# Shaping a nanobody against the endopeptidase HyCI

Our target is HyCI, the hydrogenase 3 maturation endopeptidase from a Thermoprotei archaeon. The site combines a partly hydrophobic helical surface, a neighbouring strand and loops, and the chain's C-terminal tail.

Here is the target: MTSSARRDGERKLEELVARVSQRGGRVLILCIGNPLRGDDAFGYLVYRRLKEMGVSTVIYAGSTPENVMGLIARARPSLLIVVDALMGGRSGELVIASLPEVKSPLPLTTHSLPLDVLVRLAGLRPSQVVVLGAYASRLEFGAKPSDEIVGAAEEAALLLLRALSTCRA

And here is our starting binder, a 117-residue nanobody: QVQLVESGGGLVQAGDSLRLSCAASGRYPSVARLGWFRQAPGKERERVASIARLVDDTDYADSVKGRFTISRDNAKRTLYLQMNTLKPEDTAVYYCAARTYDFENYWGQGTQVTVSS

Backbone model:
Amino acid sequence: MTSSARRDGERKLEELVARVSQRGGRVLILCIGNPLRGDDAFGYLVYRRLKEMGVSTVIYAGSTPENVMGLIARARPSLLIVVDALMGGRSGELVIASLPEVKSPLPLTTHSLPLDVLVRLAGLRPSQVVVLGAYASRLEFGAKPSDEIVGAAEEAALLLLRALSTCRA
Amino acid sequence: QVQLVESGGGLVQAGDSLRLSCAASGRYPSVARLGWFRQAPGKERERVASIARLVDDTDYADSVKGRFTISRDNAKRTLYLQMNTLKPEDTAVYYCAARTYDFENYWGQGTQVTVSS
């Protein structure tokens, strides 16, 4: 069930995208994950769906997001939306959170570097970063993504599409 | 690159209806939102209506609500504006616009709509 907290996150994301656009800034989406490791496919599935829908402002980093930090730094986004599987919650549940609101670490991504390190490598402040994540439960190599993660990826892609289509820009 | 060409403008009487069309070409899949703007002599260009390309999300200026309807046909890559109950105050050059997911804007050349009293 979609909660009112999730709807609040969606509205805040739309407002943030609109503000960035009004200031002439750039929004960039970074998708992370290994499609051969079960639910770690989340970022790949979102990436594929966005590309199918014609969104051009999305980068897929596979399992090595550090390799694209230079590209992100050169793009100089005003807002980076990081799409990645998360650990430590209910499988398939979507989370929308800004990075500075987390005093305790967010459950780490399924990858080697913490997100706050990655954003500093890209030359960004945490206030420029929003995480759109889904909690993963199945991560074995060769496993198919769970039905929950496939559904979460479709929902995340539509959410991002709505934010980027905002009339408030 | 997105190219936009308007048609359907003309001279009509107050109370009449008119339908504007806008043909889009080029990288249409990059378009996030389409819209109609107008500029009357001596005034700033104003938004009339807009619609998202892939979802049914519309927005209208207060001055046209209930009289104008925006729509699009993605298969034909065409945007429409149905203008009913036209008033002399609707007289303007009407522009088709497209905004991409990268927040770039593209404009047509405009079509004149003149509403006589």

All structures here are generated by a model, and all effects on binding are predicted from them, not measured. Numbering runs sequentially along each chain and follows no antibody scheme. Each candidate is made from the best design so far, which we call the incumbent.

## 1. Asp102Val

We begin in the binder's CDR3 with Asp102Val. The aspartate hydrogen-bonds to target Ser56 and rests against Thr57.

If this substitution goes ahead, the incumbent is predicted to remain the better binder by far. The model cannot place the candidate reliably. Valine has no side-chain hydrogen bond to offer, which probably matters beside this polar loop.

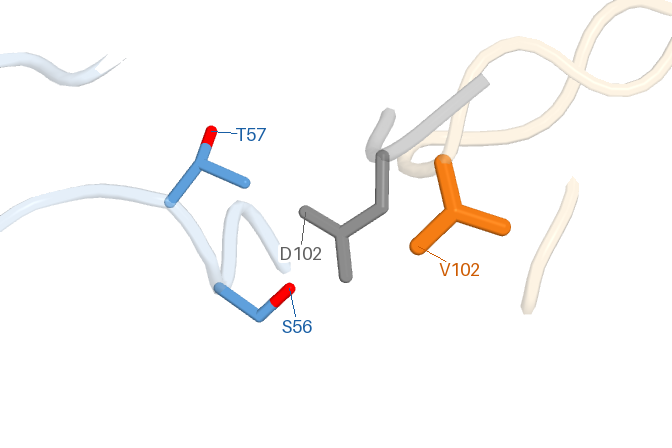
Asp102Val beside target Ser56 and Thr57, with the old side chain gray, the new one orange and target residues blue. Only one of the repeated predictions is pictured each time, with dashes for its possible hydrogen bonds; the text goes by what most predictions agree on, which may be fewer bonds.

## 2. Ala32Thr

In CDR1, Ala32Thr enlarges a residue that just grazes target Leu164 and Ser165.

Given this change, the model expects greatly diminished binding. No dependable pose emerges, and one possibility is that a branched side chain needs more room than this position offers.

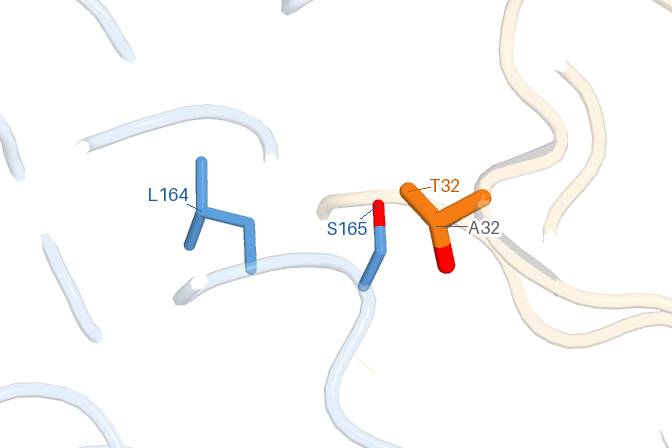
Ala32Thr, overlaid on the earlier pose, with target Leu164 and Ser165.

## 3. Val55Ile

Val55Ile adds a carbon to the binder's Val55, a CDR2 residue with no lasting target contact.

With this substitution, predicted binding improves, and the candidate becomes the incumbent. Ile55 reaches target Arg162, so the extra length plausibly closes a gap. Elsewhere, binder Arg99 gains packing against target Ala169, and binder Phe103 against target Val27.

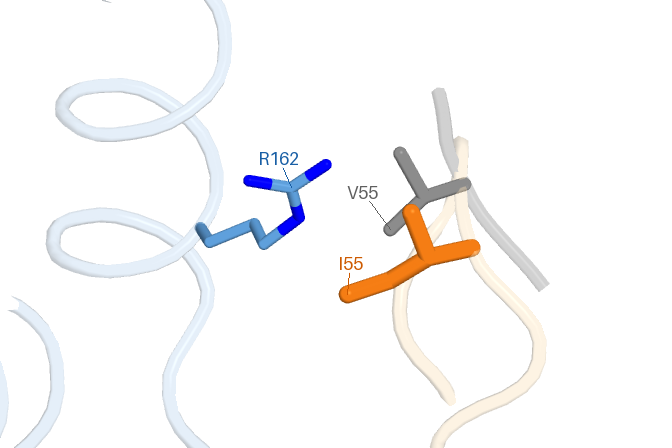
Val55Ile with target Arg162.

## 4. Arg99Tyr and Asp102Thr

Now we take two CDR3 substitutions together, Arg99Tyr and Asp102Thr. Arg99 hydrogen-bonds to the backbone of target Leu164, Thr166 and Ala169, while Asp102 now only brushes target Thr57.

Our model estimates that the pair sharply diminishes binding, and it finds no convincing arrangement. Losing the arginine's bonds is a likely cause, but this candidate cannot separate the two changes.

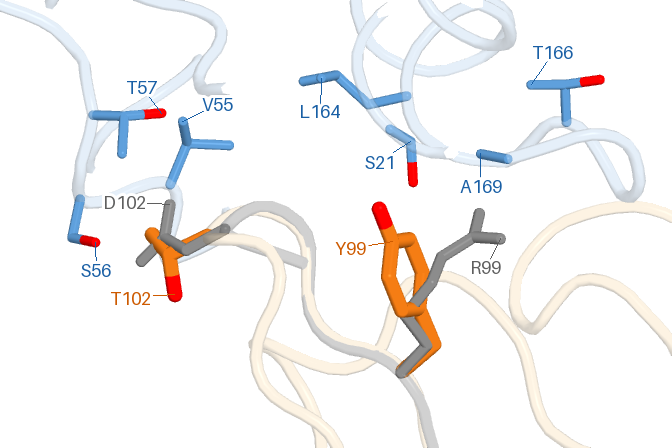
Arg99Tyr and Asp102Thr, overlaid on the earlier pose, with target Ser56, Thr57, Leu164, Thr166 and Ala169.

## 5. Tyr101Leu

Tyr101Leu replaces a CDR3 ring that lies against the target's Val55, Leu161 and Leu164.

If we make this change, the incumbent is expected to stay far ahead. The candidate's placement is uncertain. Leucine is hydrophobic, like the patch, so the missing ingredient may be the ring's reach and flat face.

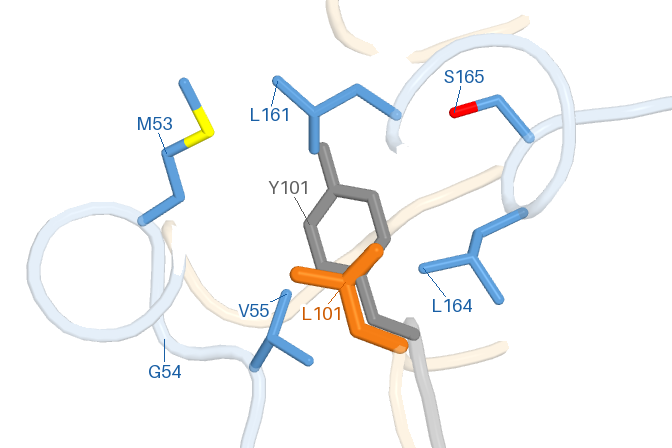
Tyr101Leu, overlaid on the earlier pose, with target Val55, Leu161 and Leu164.

## 6. Asp102Ile

Asp102Ile returns us to the CDR3 aspartate that lightly touches target Thr57.

Given isoleucine here, the model expects much weaker binding, and it settles on no clear pose. Together with valine, this suggests that branched hydrocarbons are poor replacements for the acid, even when its direct contact is slight.

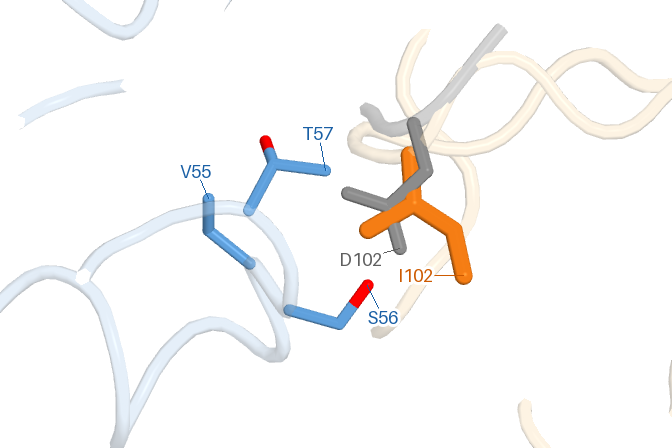
Asp102Ile, overlaid on the earlier pose, with target Val55, Ser56 and Thr57.

## 7. Ser50Gln

In CDR2, Ser50Gln lengthens a side chain that only just reaches target Cys167.

If this substitution is made, modelled binding is severely compromised. We have no trustworthy complex to inspect, but glutamine may be too large to sit beside the target's tail.

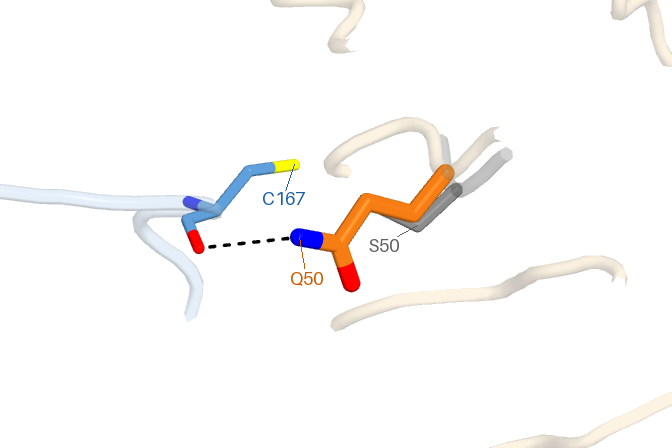
Ser50Gln with target Cys167.

## 8. Asp59Glu and Asp102Phe

This candidate pairs Asp59Glu in CDR2 with Asp102Phe in CDR3. Asp59 rests against target Cys167, and Asp102 skims target Thr57.

Our model estimates a large loss of binding and leaves the pose unresolved. Another hydrophobic residue at 102 fits the earlier pattern, although Glu59 could also contribute.

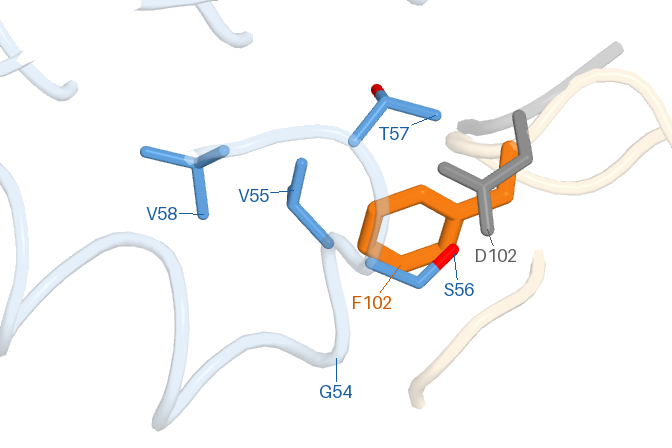
Asp102Phe, overlaid on the earlier pose, with target Gly54 through Val58.

## 9. Arg99Lys

Arg99Lys keeps the positive charge of the CDR3 residue that bonds to the backbone of target Leu164, Thr166 and Ala169.

If it goes ahead, the incumbent is predicted to be the better binder. Lys99 still meets target Ala169, but the backbone bonds disappear. Binder Asp59 also loses target Cys167, and binder Phe103 loses target Val17. Charge alone seems insufficient: arginine's broad guanidinium group can bridge carbonyls in a way that lysine's amine cannot easily copy.

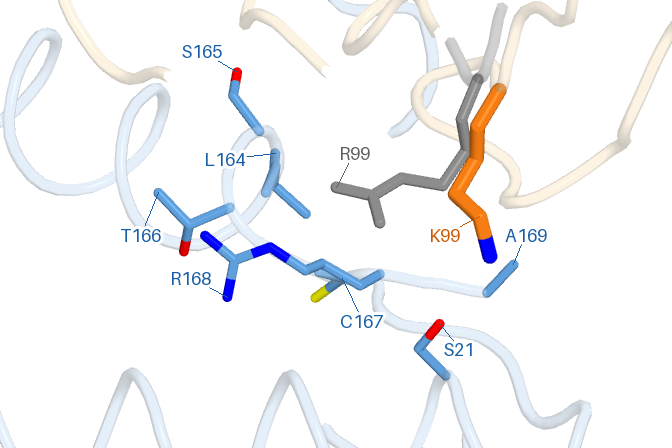
Arg99Lys with target Ser21 and Leu164 through Ala169.

## 10. Arg99Tyr

Here Arg99Tyr comes alone, replacing the same arginine that bonds to the backbone of the target's tail.

Given tyrosine, the model expects greatly diminished binding, with no reliable pose. A phenol presumably cannot reproduce the arginine's network. This substitution is enough to account for candidate 4, so the effect of Thr102 remains unknown.

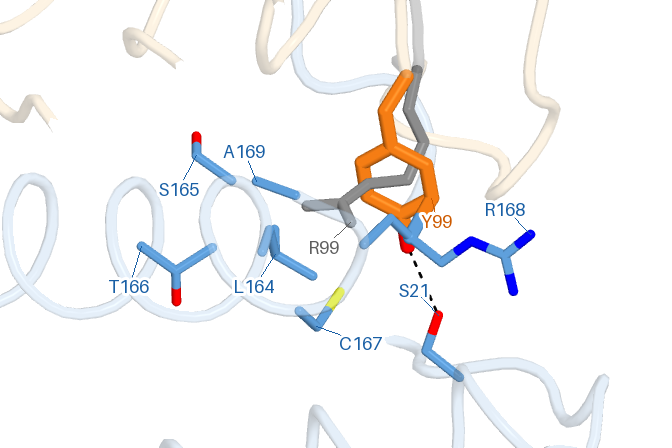
Arg99Tyr with target Ser21 and Leu164 through Ala169.

## 11. Tyr101Phe

Tyr101Phe removes the hydroxyl from the CDR3 ring that sits on target Val55, Leu161 and Leu164.

With this substitution, predicted binding improves, and we carry it forward alongside Ile55. Phe101 touches the same residues, so the contacts alone do not explain the gain. Perhaps this hydrophobic patch prefers the ring, which leucine lacks, without the cost of burying a polar group.

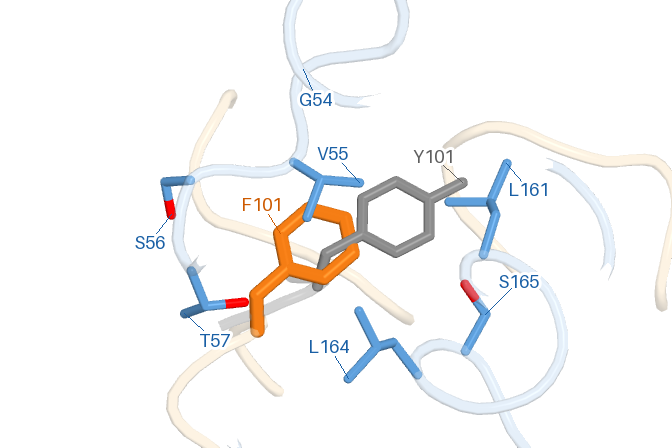
Tyr101Phe with target Val55, Leu161 and Leu164.

## 12. Arg33His and Ala52Thr

Next come Arg33His in CDR1 and Ala52Thr in CDR2. Arg33 hydrogen-bonds to the backbone of target Ser165 and leans on Cys167, while Ala52 grazes that same serine.

Our model estimates that the pair greatly weakens binding, and it cannot position the candidate with confidence. Lost reach at 33 or crowding at 52 could be responsible.

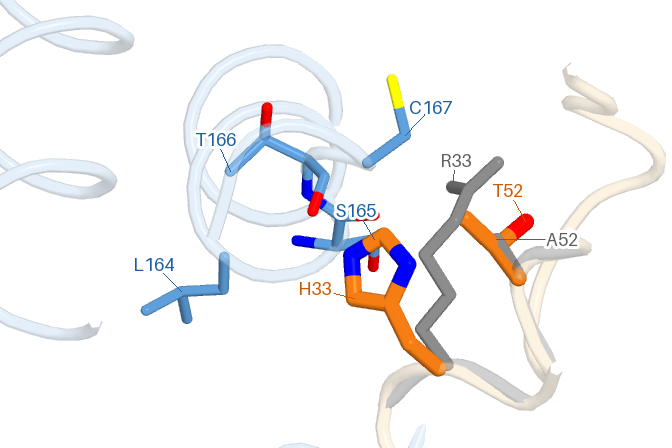
Arg33His and Ala52Thr, overlaid on the earlier pose, with target Leu164 through Cys167.

## 13. Ser50Ala

Ser50Ala takes the hydroxyl off the CDR2 serine at the edge of target Cys167.

If this goes ahead, the incumbent is expected to bind better. Ala50 does pack against Cys167, but other contacts rearrange. Binder Arg33 shifts its backbone bond from target Ser165 to Cys167, binder Arg99 trades target Thr166 for Ser21, and binder Phe103 loses target Val17. Since glutamine also fares poorly, serine may offer the combination of size and polarity that keeps its neighbours aligned.

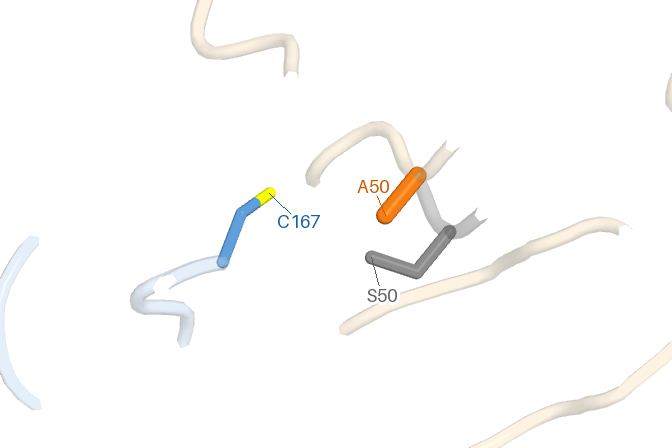
Ser50Ala with target Cys167.

## 14. Phe103Leu

Phe103Leu shrinks a CDR3 side chain that spans target Val17, Ser21 and Val27.

If this substitution is made, predicted binding is compromised. Leu103 keeps Ser21 and Val27 but misses Val17, and binder Arg99 loses its bond to the backbone of target Ala169. The larger ring probably fills this surface more completely.

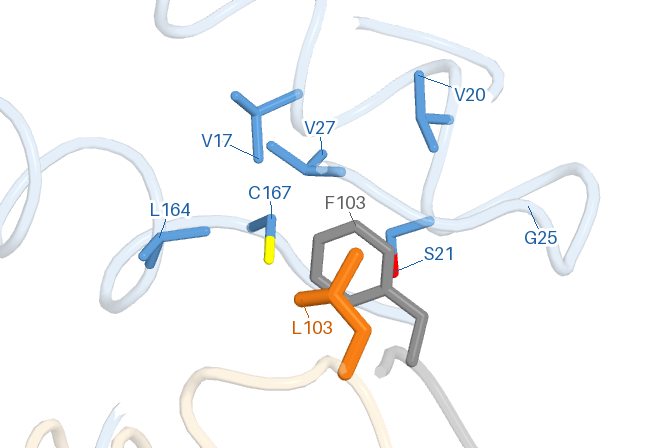
Phe103Leu with target Val17, Ser21, Val27 and Leu164.

## 15. Arg33His

Now Arg33His stands alone, replacing the CDR1 arginine that engages target Ser165 and Cys167.

Our model estimates a steep drop in binding and offers no credible pose. Histidine is shorter and mostly neutral, so it probably cannot maintain the backbone bond. This suffices to account for candidate 12 and leaves Thr52 unjudged.

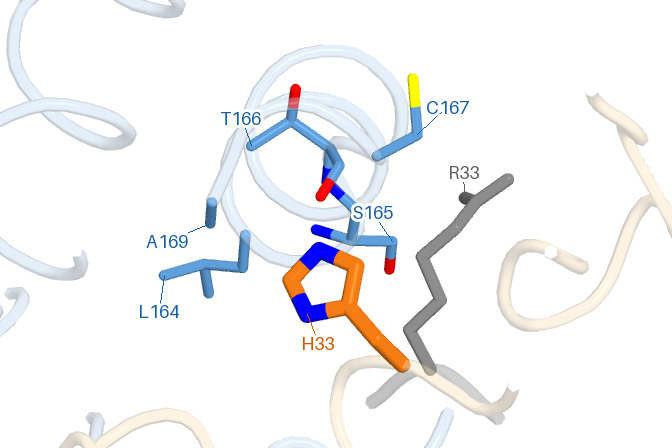
Arg33His, overlaid on the earlier pose, with target Leu164 through Cys167 and Ala169.

## 16. Asp59Tyr

Asp59Tyr puts an aromatic ring where a CDR2 aspartate meets target Cys167.

If it goes ahead, the incumbent is predicted to be roughly matched, so Asp59 stays. Tyr59 retains the contact, and binder Arg47 gains a hydrogen bond to that cysteine's backbone without an evident benefit. An acid therefore seems unnecessary here.

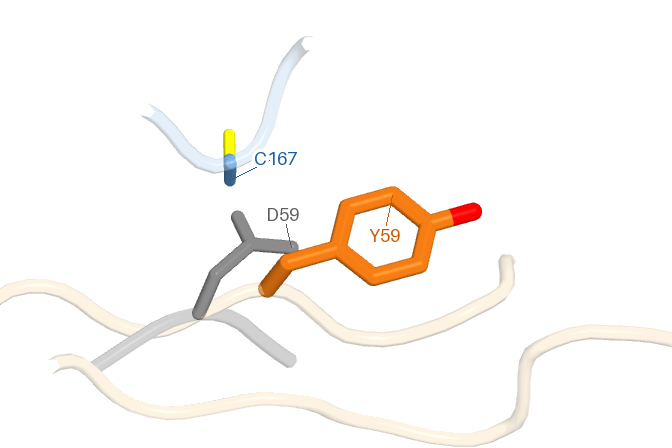
Asp59Tyr with target Cys167.

## 17. Asp102Glu and Asn105Lys

Asp102Glu and Asn105Lys both fall in CDR3. In the incumbent, Asp102 rests against target Thr57, and Asn105 has no persistent target contact.

Given both, the model expects greatly improved binding, and this candidate becomes the incumbent. Glu102 keeps Thr57 and hydrogen-bonds to target Ser56, as aspartate does in the starting design. The longer acid plausibly reaches this loop more easily. Lys105 makes no steady contact, but it could act through charge or loop shape, so the credit belongs to the pair.

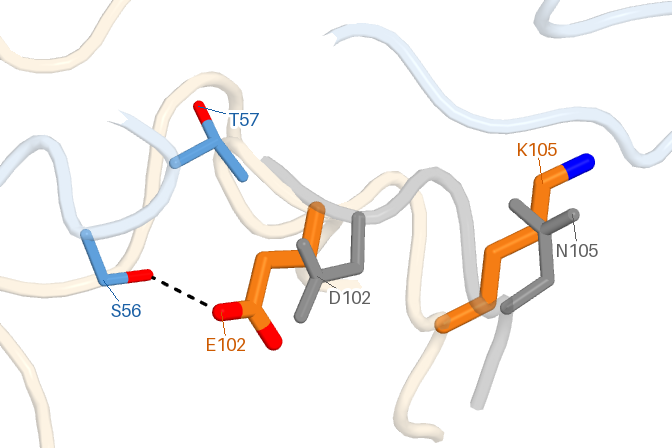
Asp102Glu and Asn105Lys with target Ser56 and Thr57.

## What this target wants

The best design overall carries Val55Ile, Tyr101Phe, Asp102Glu and Asn105Lys. Its interface is confidently modelled, and it is predicted to bind far better than the start.

Here is its sequence: QVQLVESGGGLVQAGDSLRLSCAASGRYPSVARLGWFRQAPGKERERVASIARLIDDTDYADSVKGRFTISRDNAKRTLYLQMNTLKPEDTAVYYCAARTFEFEKYWGQGTQVTVSS

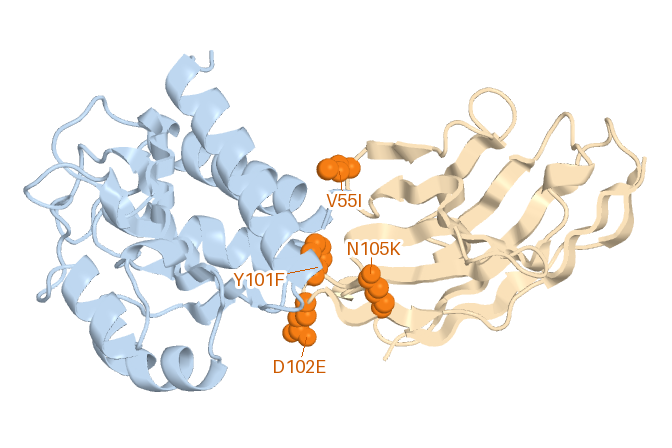
The final complex, with the target pale blue, the binder pale orange and side chains that differ from the start as orange spheres.

So what do the predictions favor? First, they favor arginines at binder positions 33 and 99, donating hydrogen bonds to the target's backbone along the stretch from Leu164 to Ala169.

Second, they favor broad hydrophobic coverage. Binder Phe101 covers target Val55, Leu161 and Leu164, and binder Phe103 covers target Val17, Ser21, Val27 and Leu164. In CDR2, Leu54 and Ile55 extend the packing over target Met53, Leu161 and Arg162.

Third, they favor an acid at binder position 102, facing target Ser56 and Thr57, with glutamate accompanied by Lys105 the best version tried. Binder position 59 is more forgiving and accepts tyrosine.

The predictions argue against replacing either arginine, exchanging either ring for leucine, or putting a hydrophobic residue at 102. They also favor keeping the binder's small Ala32 and Ser50, a reminder that a residue with little target contact is not necessarily free to change.